User: The target is a YhcG N-terminal domain-containing protein from unclassified Deltaproteobacteria.

Target sequence: MSDLATSPDYRAFLAELKARVRHAQLRAALSVNQEMILLYWSIGQDIRAQQAALGWGSKVIPLLAQYLRVAFPDMRGFSERNLRFMRQFAEVWPDPAIVKQLVSQLRLWG

Starting minibinder: MSKEKKEKAKVAKEAKKAMEEIEEIDNPFLKVMGIMYLINFLKKHGLYDLLKEFVKSILEQFKSPEDRDEFMKIVELILKS

Model: All structures and effects on binding here are computed predictions, not measurements.

User: Does D67Q/L77K leave binding better or worse than at the start?

Model: Better, by prediction, so this becomes the current lead. Binder Lys77 keeps leucine's contact with target Leu102 and adds a hydrogen bond to the Gln101 backbone. Binder Gln67 gives up a salt bridge to target Arg27. Neither replacement can be credited alone.

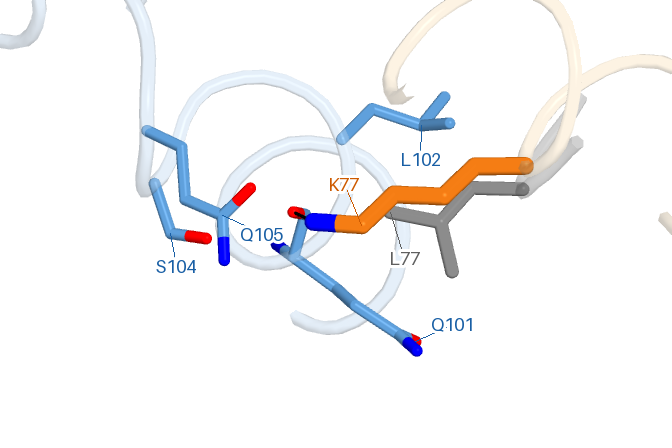
L77K beside target Gln101, Leu102, Ser104 and Gln105, with the old side chain gray, the new orange and the target blue. Each close-up shows one of several predicted models, with close polar atoms joined by dashes; a bond that most other predictions lack is treated as absent in the text.

User: Does binding rise after L30Q/V32S/Y37H/F62I?

Model: No, predicted binding falls sharply, with no reliable placement of the binder. Its Leu30, Val32 and Tyr37 cover target residues including Tyr40, Ile37 and Phe89, so greater polarity probably suits this hydrophobic surface poorly.

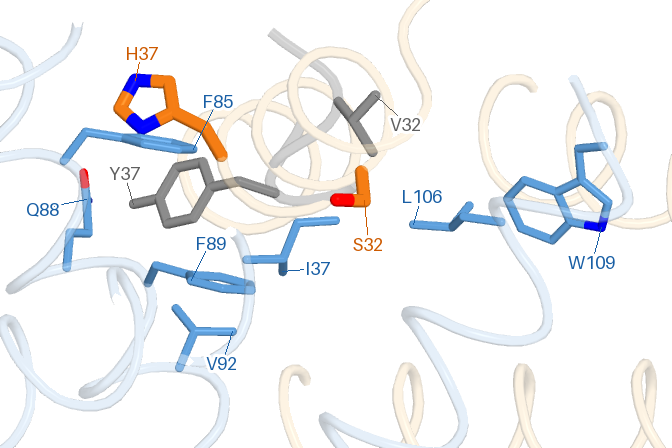
Y37H and V32S near target Ile37, Phe85, Phe89 and Trp109.

User: How would E21D/Y37M/E66D/F71N change engagement?

Model: It greatly weakens modelled engagement, leaving the docking uncertain. The binder shortens Glu21, which pairs with target Arg81, and loses aromatic rings against target Phe89 and Trp109. Any of these could matter.

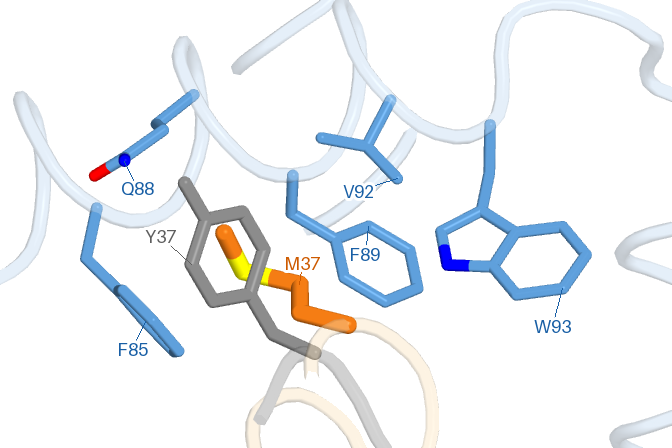
Y37M near target Phe85, Gln88, Phe89 and Val92.

User: In which direction does L30V push binding?

Model: Upward in the prediction, making this the current lead. In the binder's second helix, Val30 keeps target Tyr40 and Asn82 but releases Gly77 and Met86. Binder Glu21 gains a salt bridge to target Arg84 and, with binder Ile22, reaches Phe85. The smaller side chain may let the first helix settle against the target.

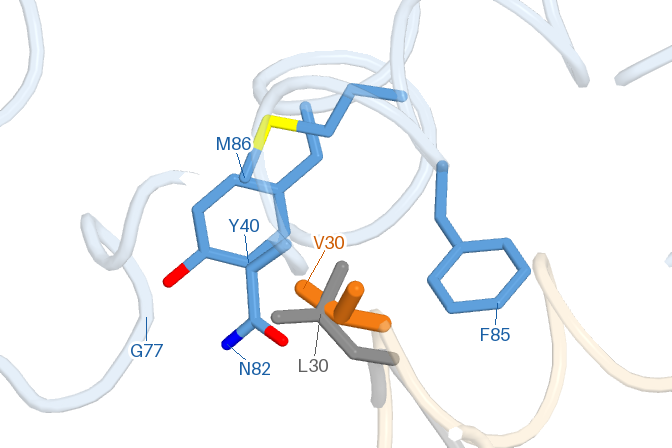
L30V near target Tyr40, Gly77, Asn82 and Met86.

User: What would you anticipate from E21Y?

Model: A large predicted decline. Binder Tyr21 still meets target Arg81 but loses Phe85 and the Arg84 salt bridge, while binder Glu24 loses its backbone hydrogen bond to Arg81. A neutral ring apparently cannot replace the acid beside these arginines.

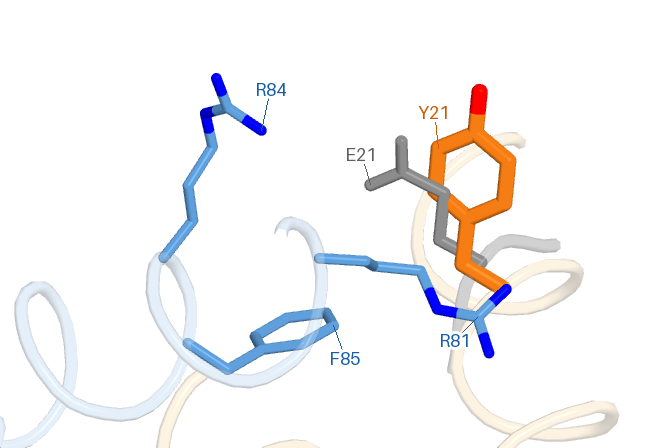
E21Y near target Arg81, Arg84 and Phe85.

User: Is E21D/F29L/Q67L/I78L better or worse than the current lead?

Model: Far worse, as modelled. The binder's shorter Asp21 misses the salt bridge to target Arg84, while its Leu29 loses contact with target Leu108 and its Leu67 cannot hydrogen-bond to that residue's backbone. The losses may add up.

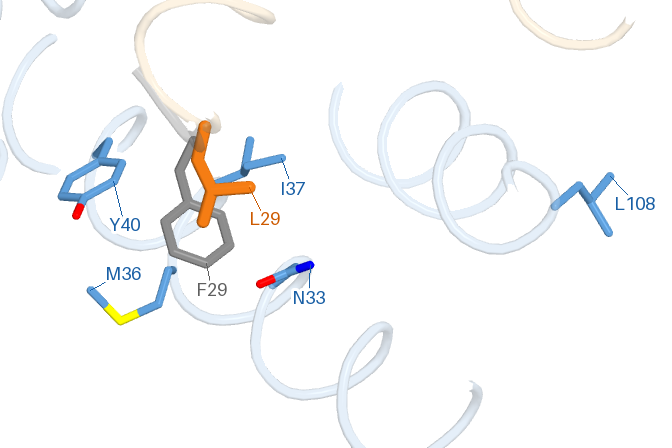
F29L near target Asn33, Met36, Ile37, Tyr40 and Leu108.

User: Does I22M/N27D raise binding?

Model: No, it is predicted to fall. Binder Met22 only grazes target Phe85, which isoleucine rests against. Binder Asp27 preserves the loop's hydrogen bond to target Tyr40, so poorer packing at 22 is a plausible, unisolated cause.

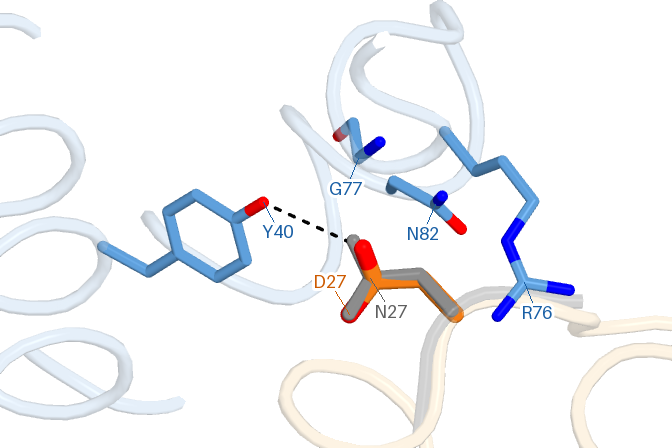
N27D near target Tyr40, Arg76 and Gly77.

User: What does M1S/D26Q/V32L/F62M do to engagement?

Model: It strengthens predicted engagement and becomes the current lead. Binder Leu32 trades target Ile37 and Leu108 for Trp109, which binder Met62 also contacts and binder Pro28 now hydrogen-bonds through its backbone. Binder Gln26 swaps a salt bridge to target Arg76 for a hydrogen bond. A closer fit around Trp109 may explain the gain.

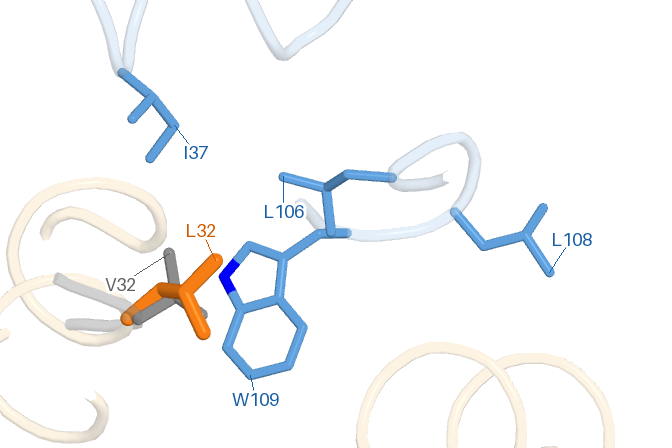
V32L near target Ile37, Leu106, Leu108 and Trp109.

User: Which way does F29V/L32Q/M33L/I78Y move binding?

Model: Steeply downward in the model, which finds no dependable arrangement. Binder Phe29, Leu32 and Met33 form a hydrophobic face against target Tyr40, Trp109 and Phe89. Shrinking, polarizing and reshaping it together probably spoils the fit.

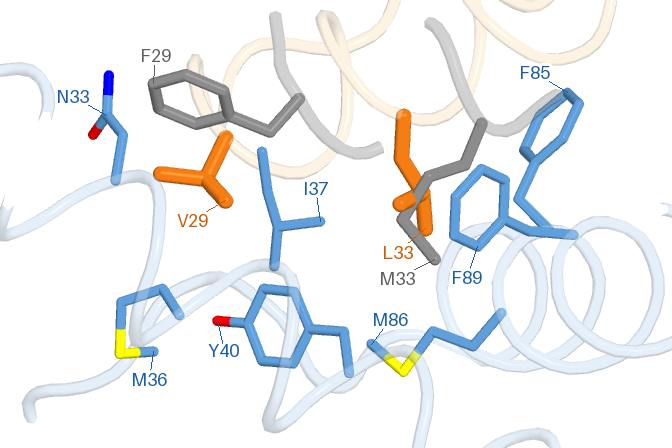
F29V and M33L near target Ile37, Tyr40 and Phe89.

User: What outcome would you expect from E24G/P28A/V30M/L32F?

Model: A severe predicted decline, with the binder's position unresolved. Larger side chains at binder positions 30 and 32 may crowd target Tyr40 and Trp109, and replacing binder Pro28 could disturb the start of its helix.

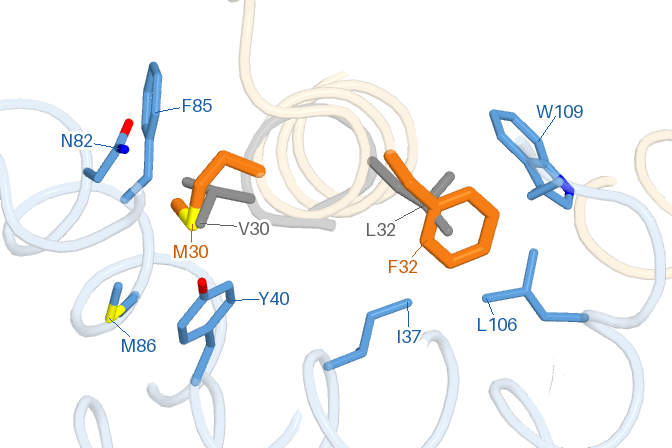
V30M and L32F near target Tyr40, Asn82, Leu106 and Trp109.

User: Does A18K/I22S/Q26M/G34F leave binding better or worse?

Model: Much worse, by prediction. The binder shifts, none of the new residues holds a stable contact, and the salt bridge to target Arg84 disappears. Binder positions 18, 22 and 34 border target Phe85 in the current lead, where added bulk may not fit.

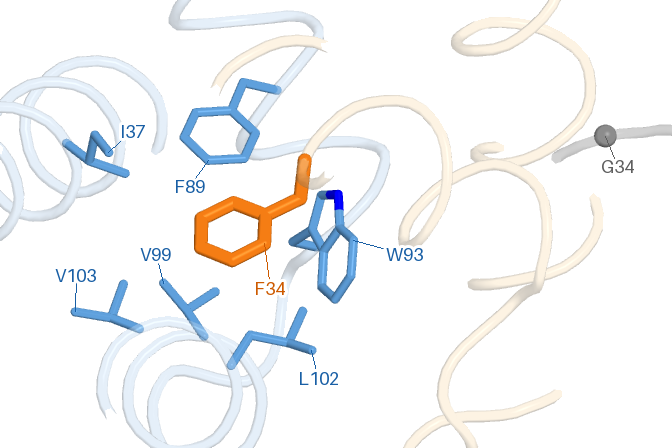
G34F, with the old binder overlaid on the new pose, near target Ile37, Phe89 and Trp93.

User: Does binding rise with L32W/M36V/E70V/K77Q?

Model: No, computed binding drops heavily. Binder Val70 cannot make glutamate's hydrogen bonds to the backbone of target Arg107 and Leu108. Binder Trp32 leaves target Trp109, and binder Val36 no longer reaches target Leu102 or Val103. The grip on the target's tail appears to loosen.

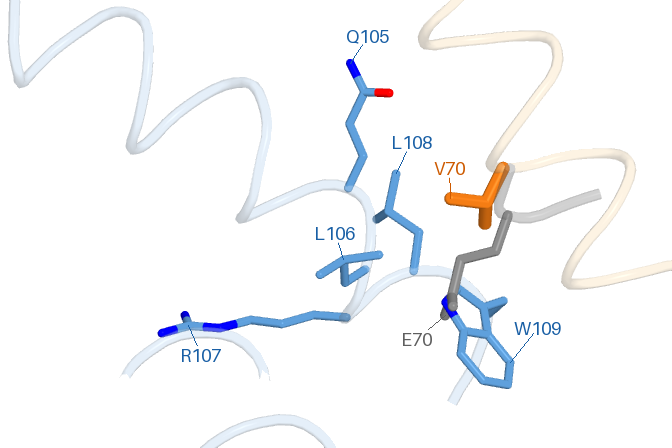
E70V near target Gln105, Leu106, Arg107 and Leu108.

User: How would V11A/N27D/G34A/E70Q affect engagement?

Model: It strengthens modelled engagement, giving a new current lead. Binder Ala34 adds a methyl against target Phe85, which glycine only brushes, and may also steady the helix. Binder Gln70 keeps the hydrogen bond to target Arg107's backbone but loses Leu108. Binder Asp27 retains asparagine's contacts and is evidently tolerable in this combination.

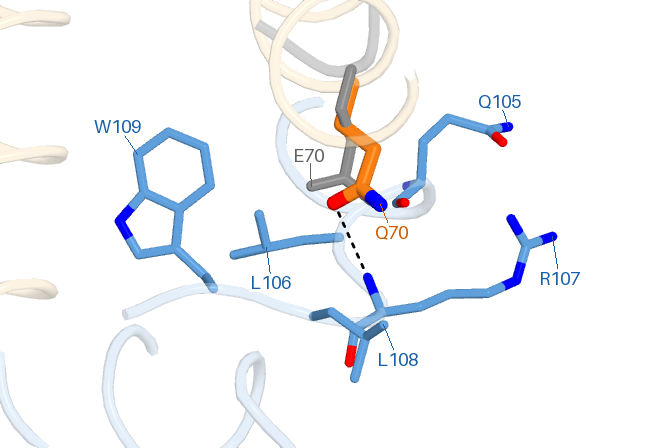
E70Q near target Gln105, Leu106, Arg107 and Leu108.

User: Where does F29V/L32M/M62Q/E66R push binding?

Model: Far downward, by prediction. The binder sits differently, and none of the new side chains touches the target consistently. Binder Phe29, Leu32 and Met62 all meet target Trp109 in the current lead, so changing them together probably dismantles that cluster.

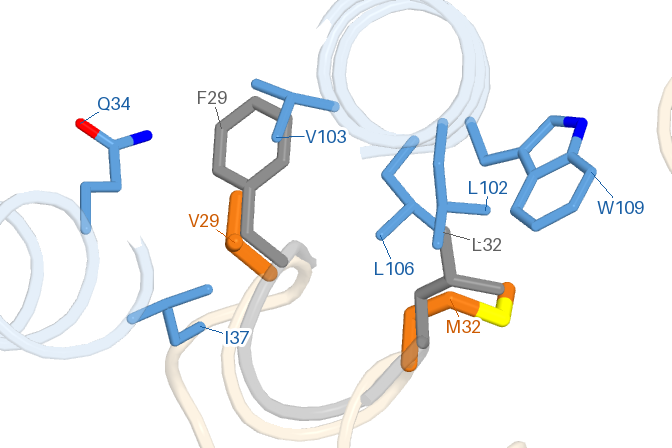
F29V and L32M, with the old binder overlaid on the new pose, near target Ile37, Leu106 and Trp109.

User: What would you anticipate from Y37L?

Model: A predicted decline. Binder Leu37 keeps target Gln88 and Val92 and adds Phe85, Phe89 and Trp93. However, binder Glu21, Ile25 and Met33 lose their links to target Arg84, Arg81 and Trp41, respectively. The local gain seems to cost contacts elsewhere.

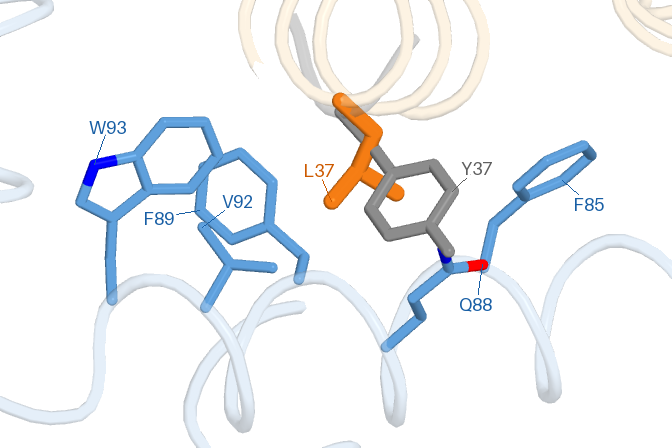
Y37L near target Phe85, Gln88, Phe89, Val92 and Trp93.

User: Is Y37L/S81Q better or worse than the current lead?

Model: Worse, as computed. Binder Gln81 adds a terminal hydrogen bond to target Trp93, but the same links to target Arg84, Arg81 and Trp41 vanish, and the new bond does not appear to compensate.

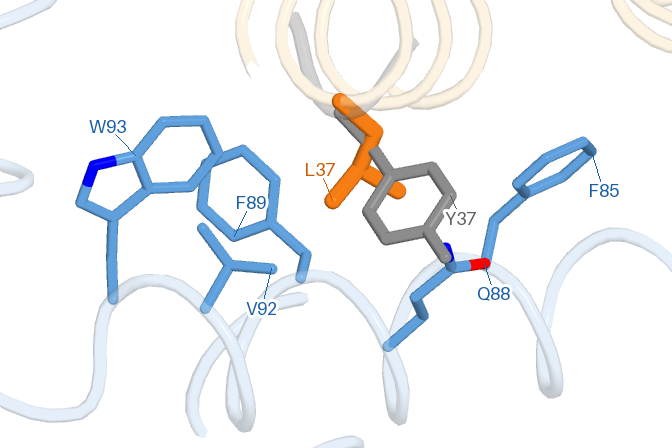
Y37L, from Y37L/S81Q, near target Phe85, Phe89 and Trp93.

User: Does binding rise after Q26D/A34G/Y37L/K77L?

Model: No, predicted binding falls a long way. The salt bridge to target Arg84 goes again, binder Gly34 scarcely reaches target Phe85, and binder Asp26 and Leu77 lose hydrogen bonds to target Arg76, Gln101 and Ser104. These reversions seem to compound the cost of Y37L.

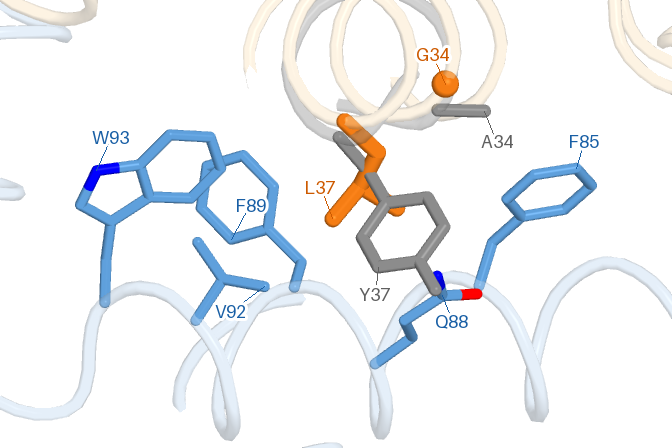
Y37L and A34G near target Phe85, Gln88, Phe89 and Trp93.

User: Which design is best overall, and what does this target want?

Model: The design from the V11A/N27D/G34A/E70Q round, which also carries D67Q/L77K, L30V and M1S/D26Q/V32L/F62M. Its interface is confidently modelled, and its predicted binding is far better than the start's.

Final sequence: SSKEKKEKAKAAKEAKKAMEEIEEIQDPFVKLMAIMYLINFLKKHGLYDLLKEFVKSILEQMKSPEQRDQFMKIVEKILKS

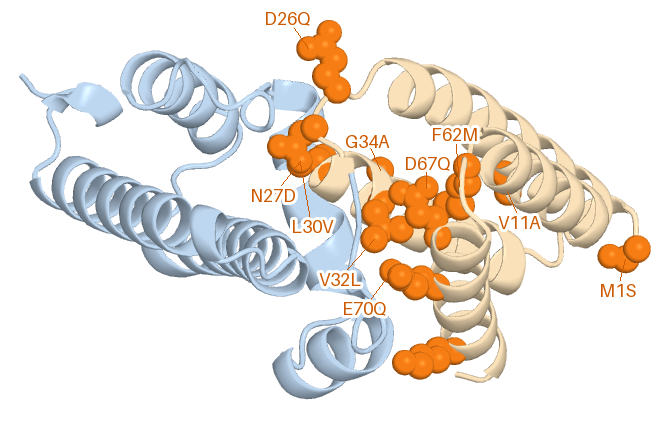
The final complex, with the target pale blue, the binder pale orange and side chains that differ from the start as orange spheres.

The predictions favor a hydrophobic second helix on the binder: Phe29 and Leu32 around target Trp109, and Met33 and Met36 against target Phe89. Compact Val30 suits target Tyr40, while binder Ile22 and Ala34 flank target Phe85.

Around that core, they favor binder Glu21 pairing with target Arg84, and polar side chains at 26, 27, 70 and 77 hydrogen-bonding to target Arg76, Tyr40, Arg107 and Gln101, respectively.

Single replacements give the clearest evidence, supporting valine over leucine at binder position 30, glutamate over tyrosine at 21, and tyrosine over leucine at 37. Grouped replacements suggest, less certainly, avoiding polar residues in the core, a smaller side chain at 29, and bulky rings at 32 or 34.